# Side-chain changes in a minibinder for the Spo0A C-terminal domain

The target was a Bacillota protein containing the C-terminal domain of sporulation initiation factor Spo0A.

Target sequence: MNGIVNLNTRVSELLDRMGVPDYTAGYSFLHTAIMSVYEQPDLLGSIIECIYVVVANKHKTTVAHVEEELEHVLLATLLSGDRVMLQKVLHTLHYRQPTLREFIEMSLKYIRSAEQVG

Starting minibinder, 91 residues: MTAEERREARGHPITREEGEFQLRVLARLLRMLERTLALGPEAPPETIRVQKNFLRYALTMVREDLEEVEDPEDLLAEYDRLAARIRRAIA

Folding the sequences together gives this model.
């Protein structure tokens, strides 16, 4: 229970440090996607539409809307985000677009590698 | 964030590879807006507004970054063509 609450906050902190635009619906969808994969790791190995469906259900919206907002927020982050932090988290990125799967996986790995209490 | 602040955070001038990447991202953002606009009355107004507003910011930011590239004339020419299309779409 407490680990989930702490993870929720740590995901928000990480997205903010990477410069993910928090004024978009895509920010919320991305946050939910990361939390959903943490709760159900098999989602990471499934086809990406499974993640879209889970996020769409939790936000009571369509798969198409989730896909569009996630694509936009990732592209926006690549232009306006914190390049140093993005490189630190995503490792394999040097000016190419990460997949949603890569973004989620690397975000969770980064969070797991850091102590919650410091 | 100003162009100067971005450069200081980066610690080096924009490289040619970085400039080319930014142009590819701009082009993808334009295609997203064009797809959204093609929905006509079904297009969500807030989605259009967010996509247009980000493109306005991105046009300025990318132009400023490309000025840092060594010998930027070919990239600026590509930028000018793309920017004209973007300005028409966000008008």
């Amino acid at each position: 229970m407490n680990g989930i609450v702490n993870l929720n906050t740590r995901v928000s902190e990480l997205l903010d440090r990477m410069g993910v635009p928090d004024y978009t619906a895509g920010y919320s969808f991305l946050h939910t996607a990361i939390m959903s994969v943490y709760e159900q790791p098999d989602l990471l190995g499934s086809i990406i539409e499974c993640i879209y469906v889970v996020v769409a259900n939790k936000h009571k919206t369509t798969v198409a809307h989730v896909e569009e907002e996630l694509e936009h927020v990732l592209l926006a982050t690549l232009l306006s985000g914190d390049r140093v932090m993005l490189q630190k988290v995503l490792h394999t990125l040097h000016y190419r677009q990460p997949t949603l799967r890569e973004f989620i996986e690397m975000s969770l790995k980064y969070i797991r590698s850091a102590e919650q209490v410091g | 964030m100003t162009a100067e602040e971005r450069r200081e955070a980066r610690g080096h001038p924009i490289t040619r590879e970085e400039g080319e990447f930014q142009l590819r991202v701009l082009a993808r953002l334009l295609r997203m807006l064009e797809r959204t606009l093609a929905l006509g009355p079904e297009a969500p107004p807030e989605t259009i507004r967010v996509q247009k507003n980000f493109l306005r910011y991105a046009l300025t930011m990318v132009r400023e970054d490309l000025e840092e590239v060594e010998d930027p004339e070919d990239l600026l020419a590509e930028y000018d063509r793309l920017a004209a299309r973007i300005r028409r779409a966000i008008a």

The site lay mostly on helical surface, running from the target's acidic Glu68 and Glu71, past His72, to a hydrophobic patch of Leu75, Ala76, Leu78 and Leu79. Target Ser80, Arg83 and a loop carrying Tyr95, Arg96 and Gln97 bordered that patch. The binder faced it mainly with helices 2 and 3.

All structures and binding effects here were computed, and none was checked by experiment. Each variant was made by changing the best binder so far, called the parent, and was compared with it.

## 1. Arg24Ile

Binder Arg24, in helix 2, hydrogen-bonded to the backbone of target Tyr95. With Arg24Ile included, the binder was predicted to outbind the parent, and the change was kept. Isoleucine made no lasting contact with the target, so the hydrogen bond appeared dispensable, although the contacts did not explain the gain.

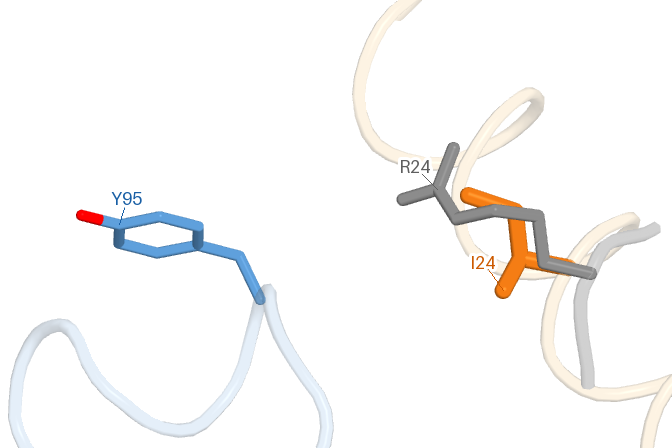
Arg24Ile beside target Tyr95, with the old side chain gray, the new one orange and the target blue. In every panel, a dashed line is a polar contact in that particular model; only those that persist from model to model count as bonds in the text.

## 2. Phe21Arg

Phe21, in binder helix 2, rested against target Leu78, Tyr95 and Arg96. The modelled interaction with the Phe21Arg variant suffered badly. Arginine lost that packing and sat near target Arg83, while binder Met32 lost touch with target Leu75. Trading an aromatic contact for repulsion between positive charges was the likely cost.

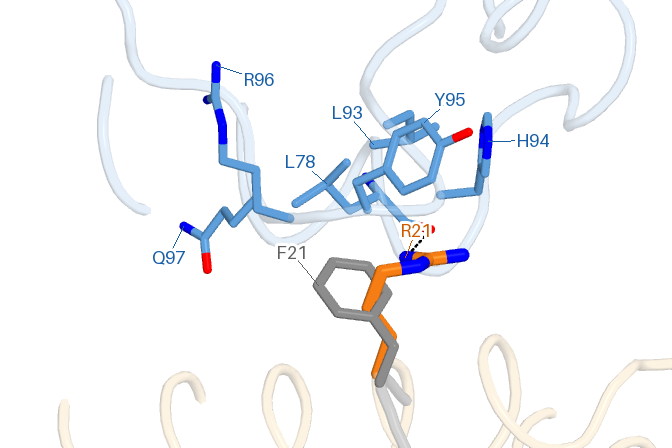
Phe21Arg with target Leu78, Tyr95, Arg96 and Gln97.

## 3. Val25Trp and Phe54Ile

Binder Val25, in helix 2, touched target Leu75, Leu78 and Leu79, while Phe54, in helix 3, covered target His72, Ala76, Leu79 and Ser80. In this variant, binding was predicted to be strongly disfavoured. The binder could not be placed reliably on the target. Tryptophan may have crowded the leucines, or isoleucine covered too little surface, but the effects could not be separated.

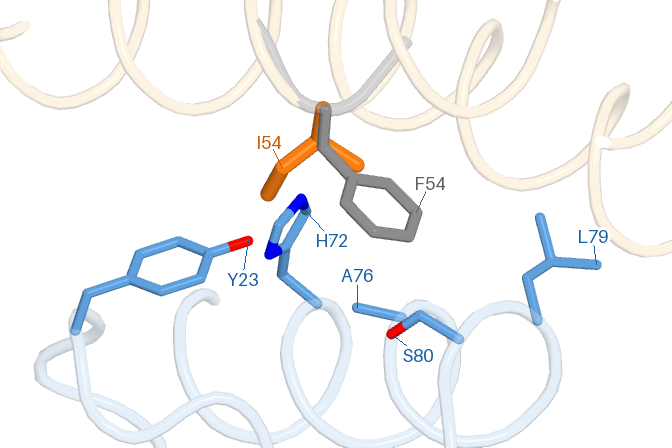
Phe54Ile overlaid on the parent's pose, with target His72, Ala76, Leu79 and Ser80.

## 4. Arg28Lys and Thr47Ser

Binder Arg28, in helix 2, lay on target Leu75 and hydrogen-bonded to Gln97; binder Thr47, in helix 3, grazed target Glu69. If tested, this variant was expected to come out ahead of the parent, and both changes were carried forward.

Lysine kept both of arginine's contacts and serine hydrogen-bonded to target Glu68, although binder Met32 left target Leu75. The new bond may have helped, but neither change was tried alone.

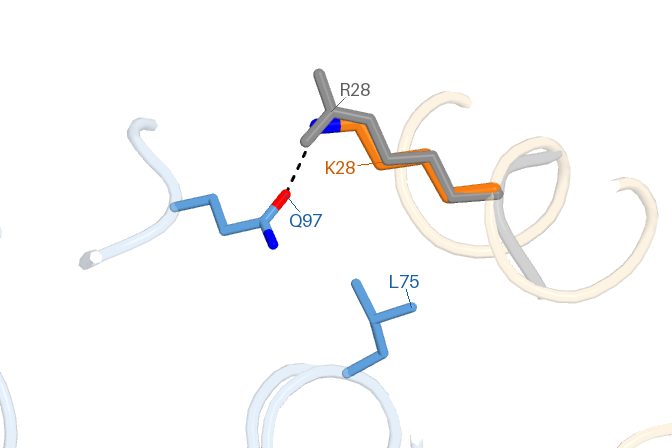
Arg28Lys with target Leu75 and Gln97.

## 5. Val25Tyr and Asp65Trp

Binder Val25 sat among the three target leucines, and Asp65, in helix 3, only just reached target Arg83. The bottom line was much poorer predicted binding.

Tyrosine touched target Leu78, Leu79 and Gln97 but not Leu75, and tryptophan lay against target Arg83. Contacts appeared elsewhere, yet binder Phe21 lost target Leu78. As with Val25Trp, a large ring at position 25 may have disturbed a close fit, though the partner change could have contributed.

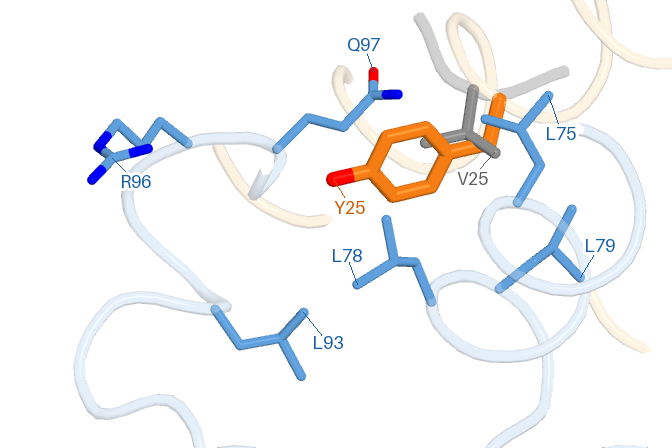
Val25Tyr with target Leu75, Leu78, Leu79 and Gln97.

## 6. Met32Glu

Met32, in binder helix 2, stretched across target Glu68, Glu71 and His72. As long as it carried Met32Glu, the binder was predicted to fall far short of the parent. Glutamate still touched target Glu71 and His72, while binder Arg35 moved its salt bridge from target Glu71 to Glu67. An added negative charge was probably repelled by this acidic surface.

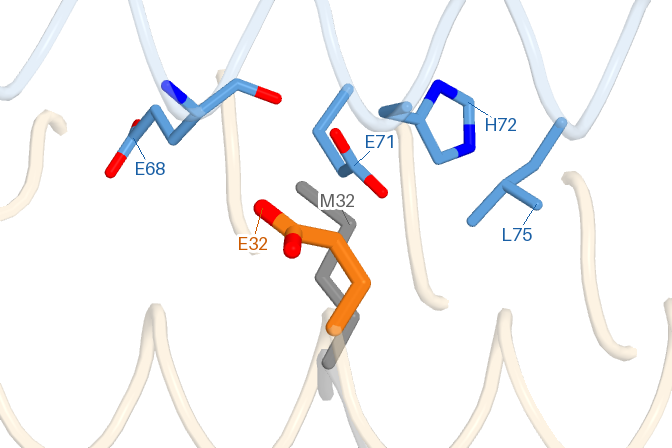
Met32Glu with target Glu68, Glu71, His72 and Leu75.

## 7. Glu17Gln and Glu18His

Both glutamates, early in binder helix 2, leaned on target Tyr95. The computed interaction between the target and this variant suffered severely. Glutamine kept its contact, whereas histidine left the tyrosine to lie against target Arg83 and hydrogen-bond with it. Removing two negative charges near the site's basic end may have hurt, but neither change could be singled out.

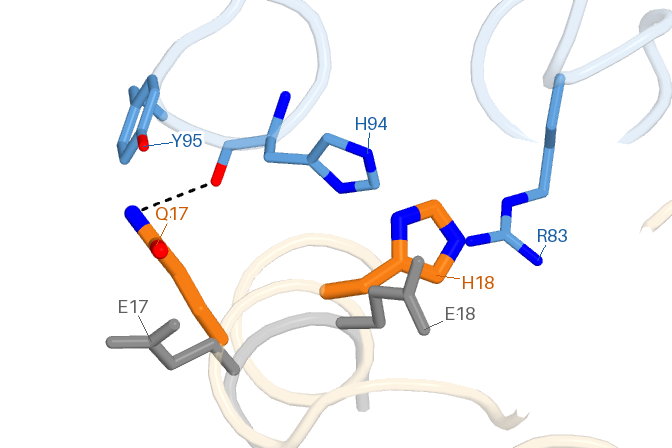
Glu17Gln and Glu18His with target Arg83, His94 and Tyr95.

## 8. Met32Val and Leu39Arg

Binder Met32 touched target Glu68, Glu71 and His72, while Leu39, farther along helix 2, had no stable partner on the target. With these changes, the modelled interaction was favoured, and the variant became the parent.

Valine touched only target Glu71, and arginine formed a salt bridge with target Glu68. Binder Pro44 met target His65, and binder Ser47 switched its hydrogen bond from target Glu68 to Glu69. Complementing the acidic surface was a plausible benefit, though valine's share remained unknown.

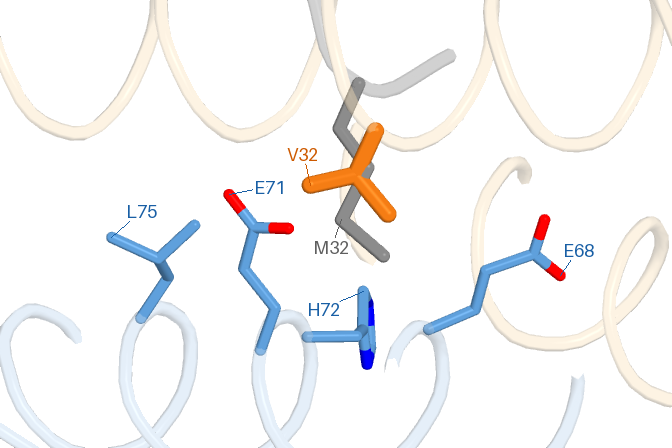
Met32Val with target Glu68, Glu71, His72 and Leu75.

## 9. Glu8Ala and Tyr79Phe

Neither binder Glu8, in helix 1, nor binder Tyr79, in helix 4, engaged the target consistently. In a test, this variant was expected to finish level with the parent, which was retained. The replacements also stayed off the interface, which probably explained the result, although binder Val62 gained contact with target Leu79.

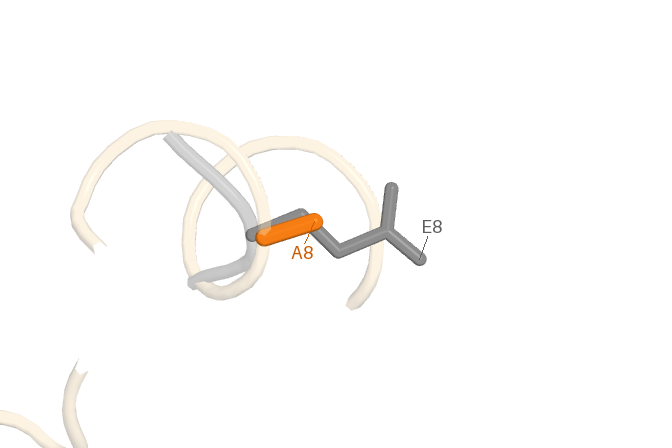
Glu8Ala, with no target residue near enough to draw.

## 10. Arg35Asn

Arg35, in binder helix 2, formed a salt bridge with target Glu71. The verdict on Arg35Asn was essentially unchanged predicted binding, and arginine stayed. Asparagine had no persistent target contact, suggesting that the bridge added little. Surface ion pairs often gain little over their interactions with water.

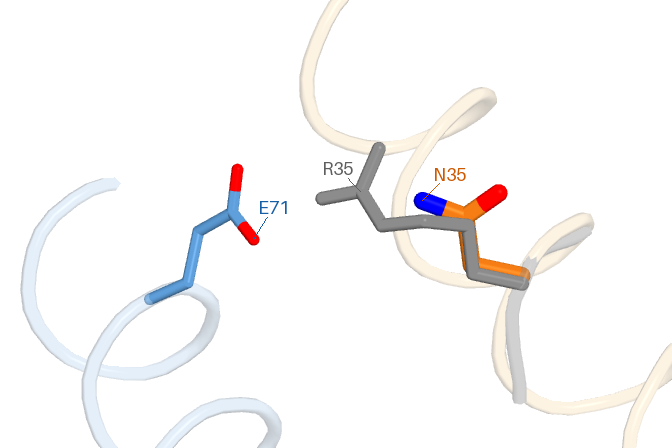
Arg35Asn with target Glu71.

## 11. Phe21Tyr and Phe54Ala

Binder Phe21 nestled against target Leu78, Tyr95, Arg96 and Gln97, and binder Phe54 against target Ala76, Leu79 and Ser80. With both changes included, the binder was predicted to underperform the parent by a wide margin. No dependable binding arrangement emerged. Alanine removed a broad packing surface and tyrosine added a hydroxyl that might not have fitted; either could have been responsible.

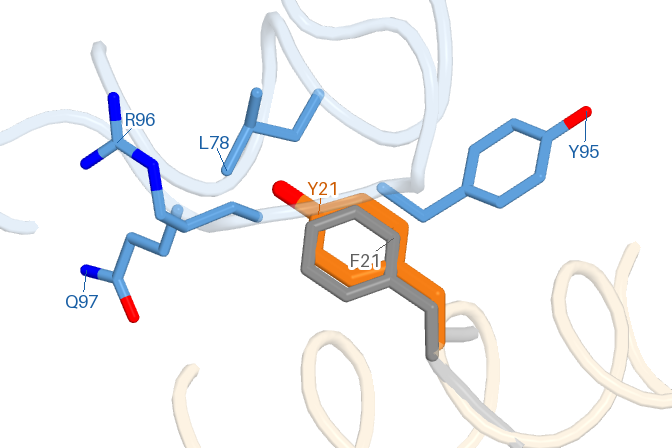
Phe21Tyr overlaid on the parent's pose, with target Leu78, Tyr95, Arg96 and Gln97.

## 12. Ile14Thr and Glu17Asp

Ile14, in a binder loop, brushed target Arg83, and binder Glu17 touched target Tyr95. The predicted interaction was largely unaffected, so neither change was kept. Threonine made no regular contact, while aspartate preserved both the charge and the tyrosine contact. Apparently little of value had been altered.

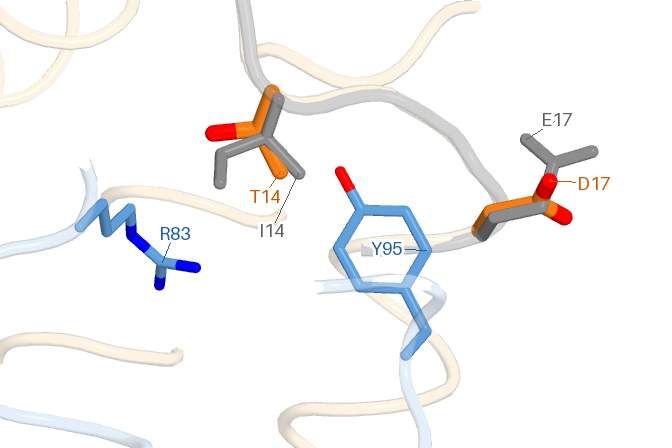
Ile14Thr and Glu17Asp with target Arg83 and Tyr95.

## 13. Gln22Met and Phe54Tyr

Gln22, in binder helix 2, touched target Leu79, as did binder Phe54, which also covered target Ala76 and Ser80. In this variant, binding was modelled as about the same, and the parent stood.

Methionine kept the leucine contact. Tyrosine lay on target His72 and Ala76, hydrogen-bonding to the Ala76 backbone and to Ser80. Retaining a ring probably preserved enough packing, but the added bonds brought no evident net gain.

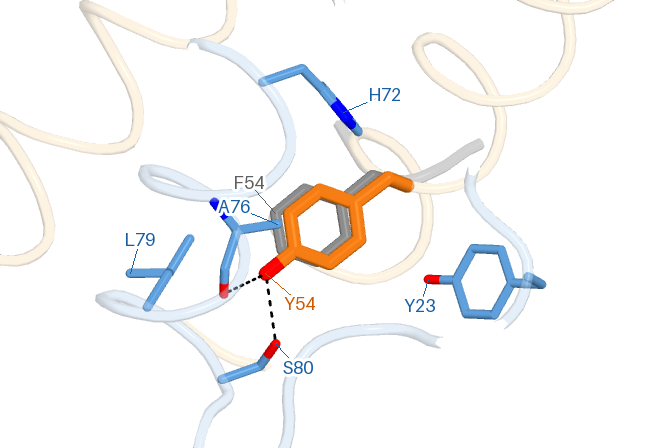
Phe54Tyr with target His72, Ala76, Leu79 and Ser80.

## 14. Ile14Asp

Binder Ile14 made only glancing contact with target Arg83. If tested, Ile14Asp was expected to come out level with the parent, and it was not adopted. Aspartate skimmed target Tyr95, binder Glu18 lost its hydrogen bond to that tyrosine, and binder Val62 reached target Leu79. This loop position again seemed peripheral.

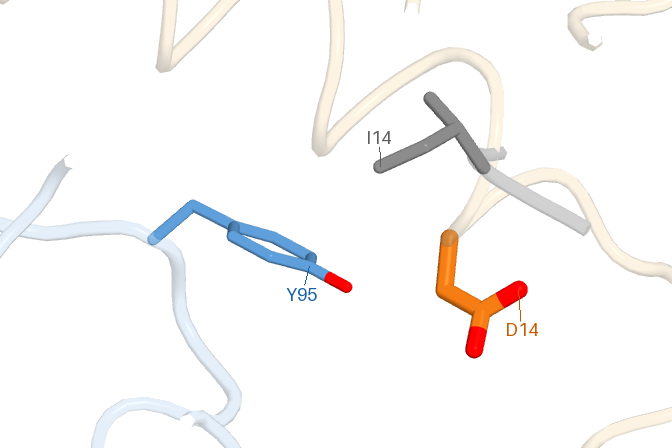
Ile14Asp near target Tyr95, with the parent overlaid on the variant's pose.

## 15. Thr36Lys and Phe54Ser

Thr36, in binder helix 2, touched and hydrogen-bonded to target Glu68; binder Phe54 covered target Ala76, Leu79 and Ser80. The bottom line was poorer computed binding. Lysine lay against target Glu68 and formed a salt bridge with Glu69, while serine hydrogen-bonded to target His72. These polar contacts may not have repaid the loss of the ring and of threonine's bond.

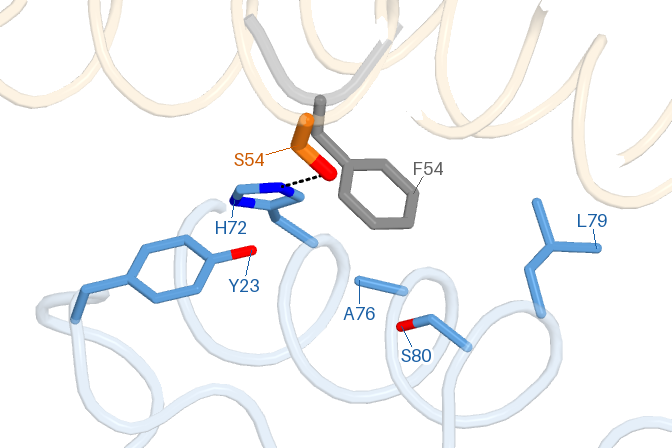
Phe54Ser with target His72, Ala76, Leu79 and Ser80.

## 16. Val32Arg and Leu33Phe

In binder helix 2, Val32 touched target Glu71, and Leu33 had no sustained target contact. Carrying both changes, the binder was predicted to trail far behind the parent.

Arginine reached target Leu75 and took over binder Arg35's salt bridge with target Glu71; phenylalanine stayed off the interface. Other contacts shifted, with binder Pro44 leaving target His65. Taken with Met32Glu, this suggested that position 32 disliked either charge, although phenylalanine might instead have disturbed the binder's own packing.

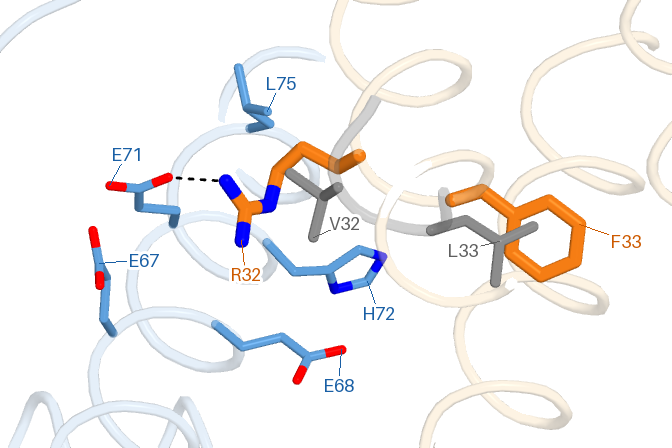
Val32Arg and Leu33Phe with target Glu68, Glu71, His72 and Leu75.

## 17. Arg35Glu and Met61Phe

Binder Arg35 paired with target Glu71, and Met61, in binder helix 3, touched target Leu79. The modelled interaction with this variant suffered. The new glutamate sat near target Glu71, phenylalanine covered target Leu79 and Ser80, and binder Tyr57 lost that serine. Because asparagine had been tolerated at position 35, repulsion or the bulkier ring seemed a likelier cause than the missing bridge.

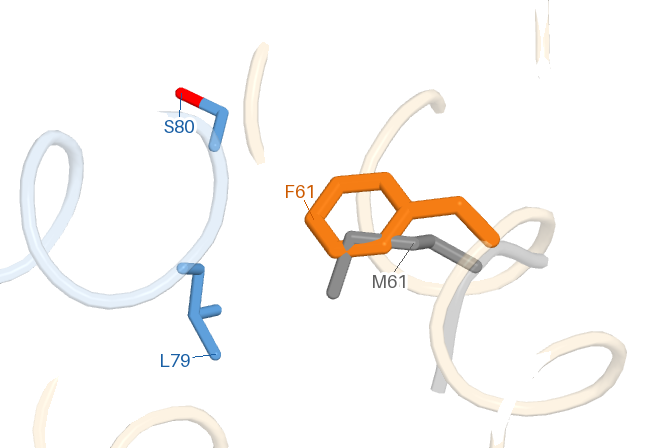
Met61Phe with target Leu79 and Ser80.

## 18. Glu18Leu and Gln22Ile

Binder Glu18 formed a salt bridge with target Arg83 and both touched and hydrogen-bonded to target Tyr95; binder Gln22 met target Leu79. Under these changes, predicted binding was about unchanged, and the parent remained.

Leucine kept only the tyrosine packing. Isoleucine stayed on target Leu79, joined by binder Leu26 and Leu29. Extra hydrophobic contact may have offset the lost polar bonds, or those bonds mattered little.

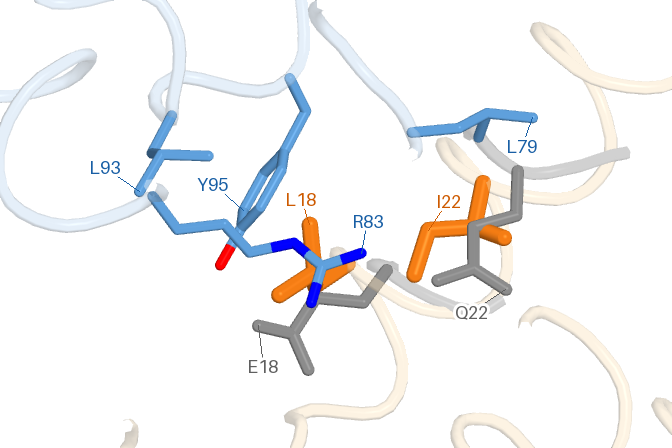
Glu18Leu and Gln22Ile with target Leu79, Arg83, Leu93 and Tyr95.

## The best design and what the target favoured

Variant 8 ranked best, combining Arg24Ile, Arg28Lys, Met32Val, Leu39Arg and Thr47Ser. It was predicted to bind far better than the start, with a confidently modelled interface.

Final sequence: MTAEERREARGHPITREEGEFQLIVLAKLLRVLERTLARGPEAPPESIRVQKNFLRYALTMVREDLEEVEDPEDLLAEYDRLAARIRRAIA

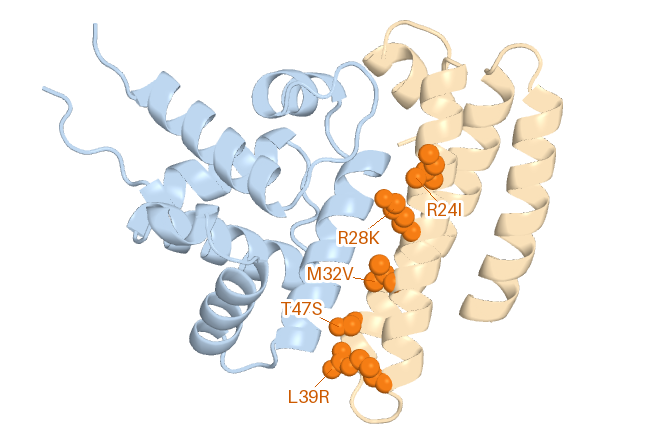
The final complex, with the target pale blue, the binder pale orange and side chains differing from the start as orange spheres.

The predictions favoured a hydrophobic centre over the target's leucines, with phenylalanine at binder position 21, compact valine at 25, and phenylalanine or tyrosine at 54. Variants with arginine at 21, large rings at 25 or no ring at 54 all fell behind, although only the first of these changes was examined alone.

At the target's acidic end, the favoured binder had a nonpolar residue at 32, hydroxyl groups at 36 and 47, and arginine at 39 reaching target Glu68. Glutamate at binder position 32 was clearly disfavoured; arginine there and glutamate at 35 were suspect from paired changes. Near the target's loop, the predictions supported retaining at least one acid at binder positions 17 and 18.

Binder positions 14 and 22 were tolerant, and the salt bridge from position 35 was dispensable. Overall, the models favoured preserving the fitted hydrophobic centre and matching the surrounding charges over simply adding contacts.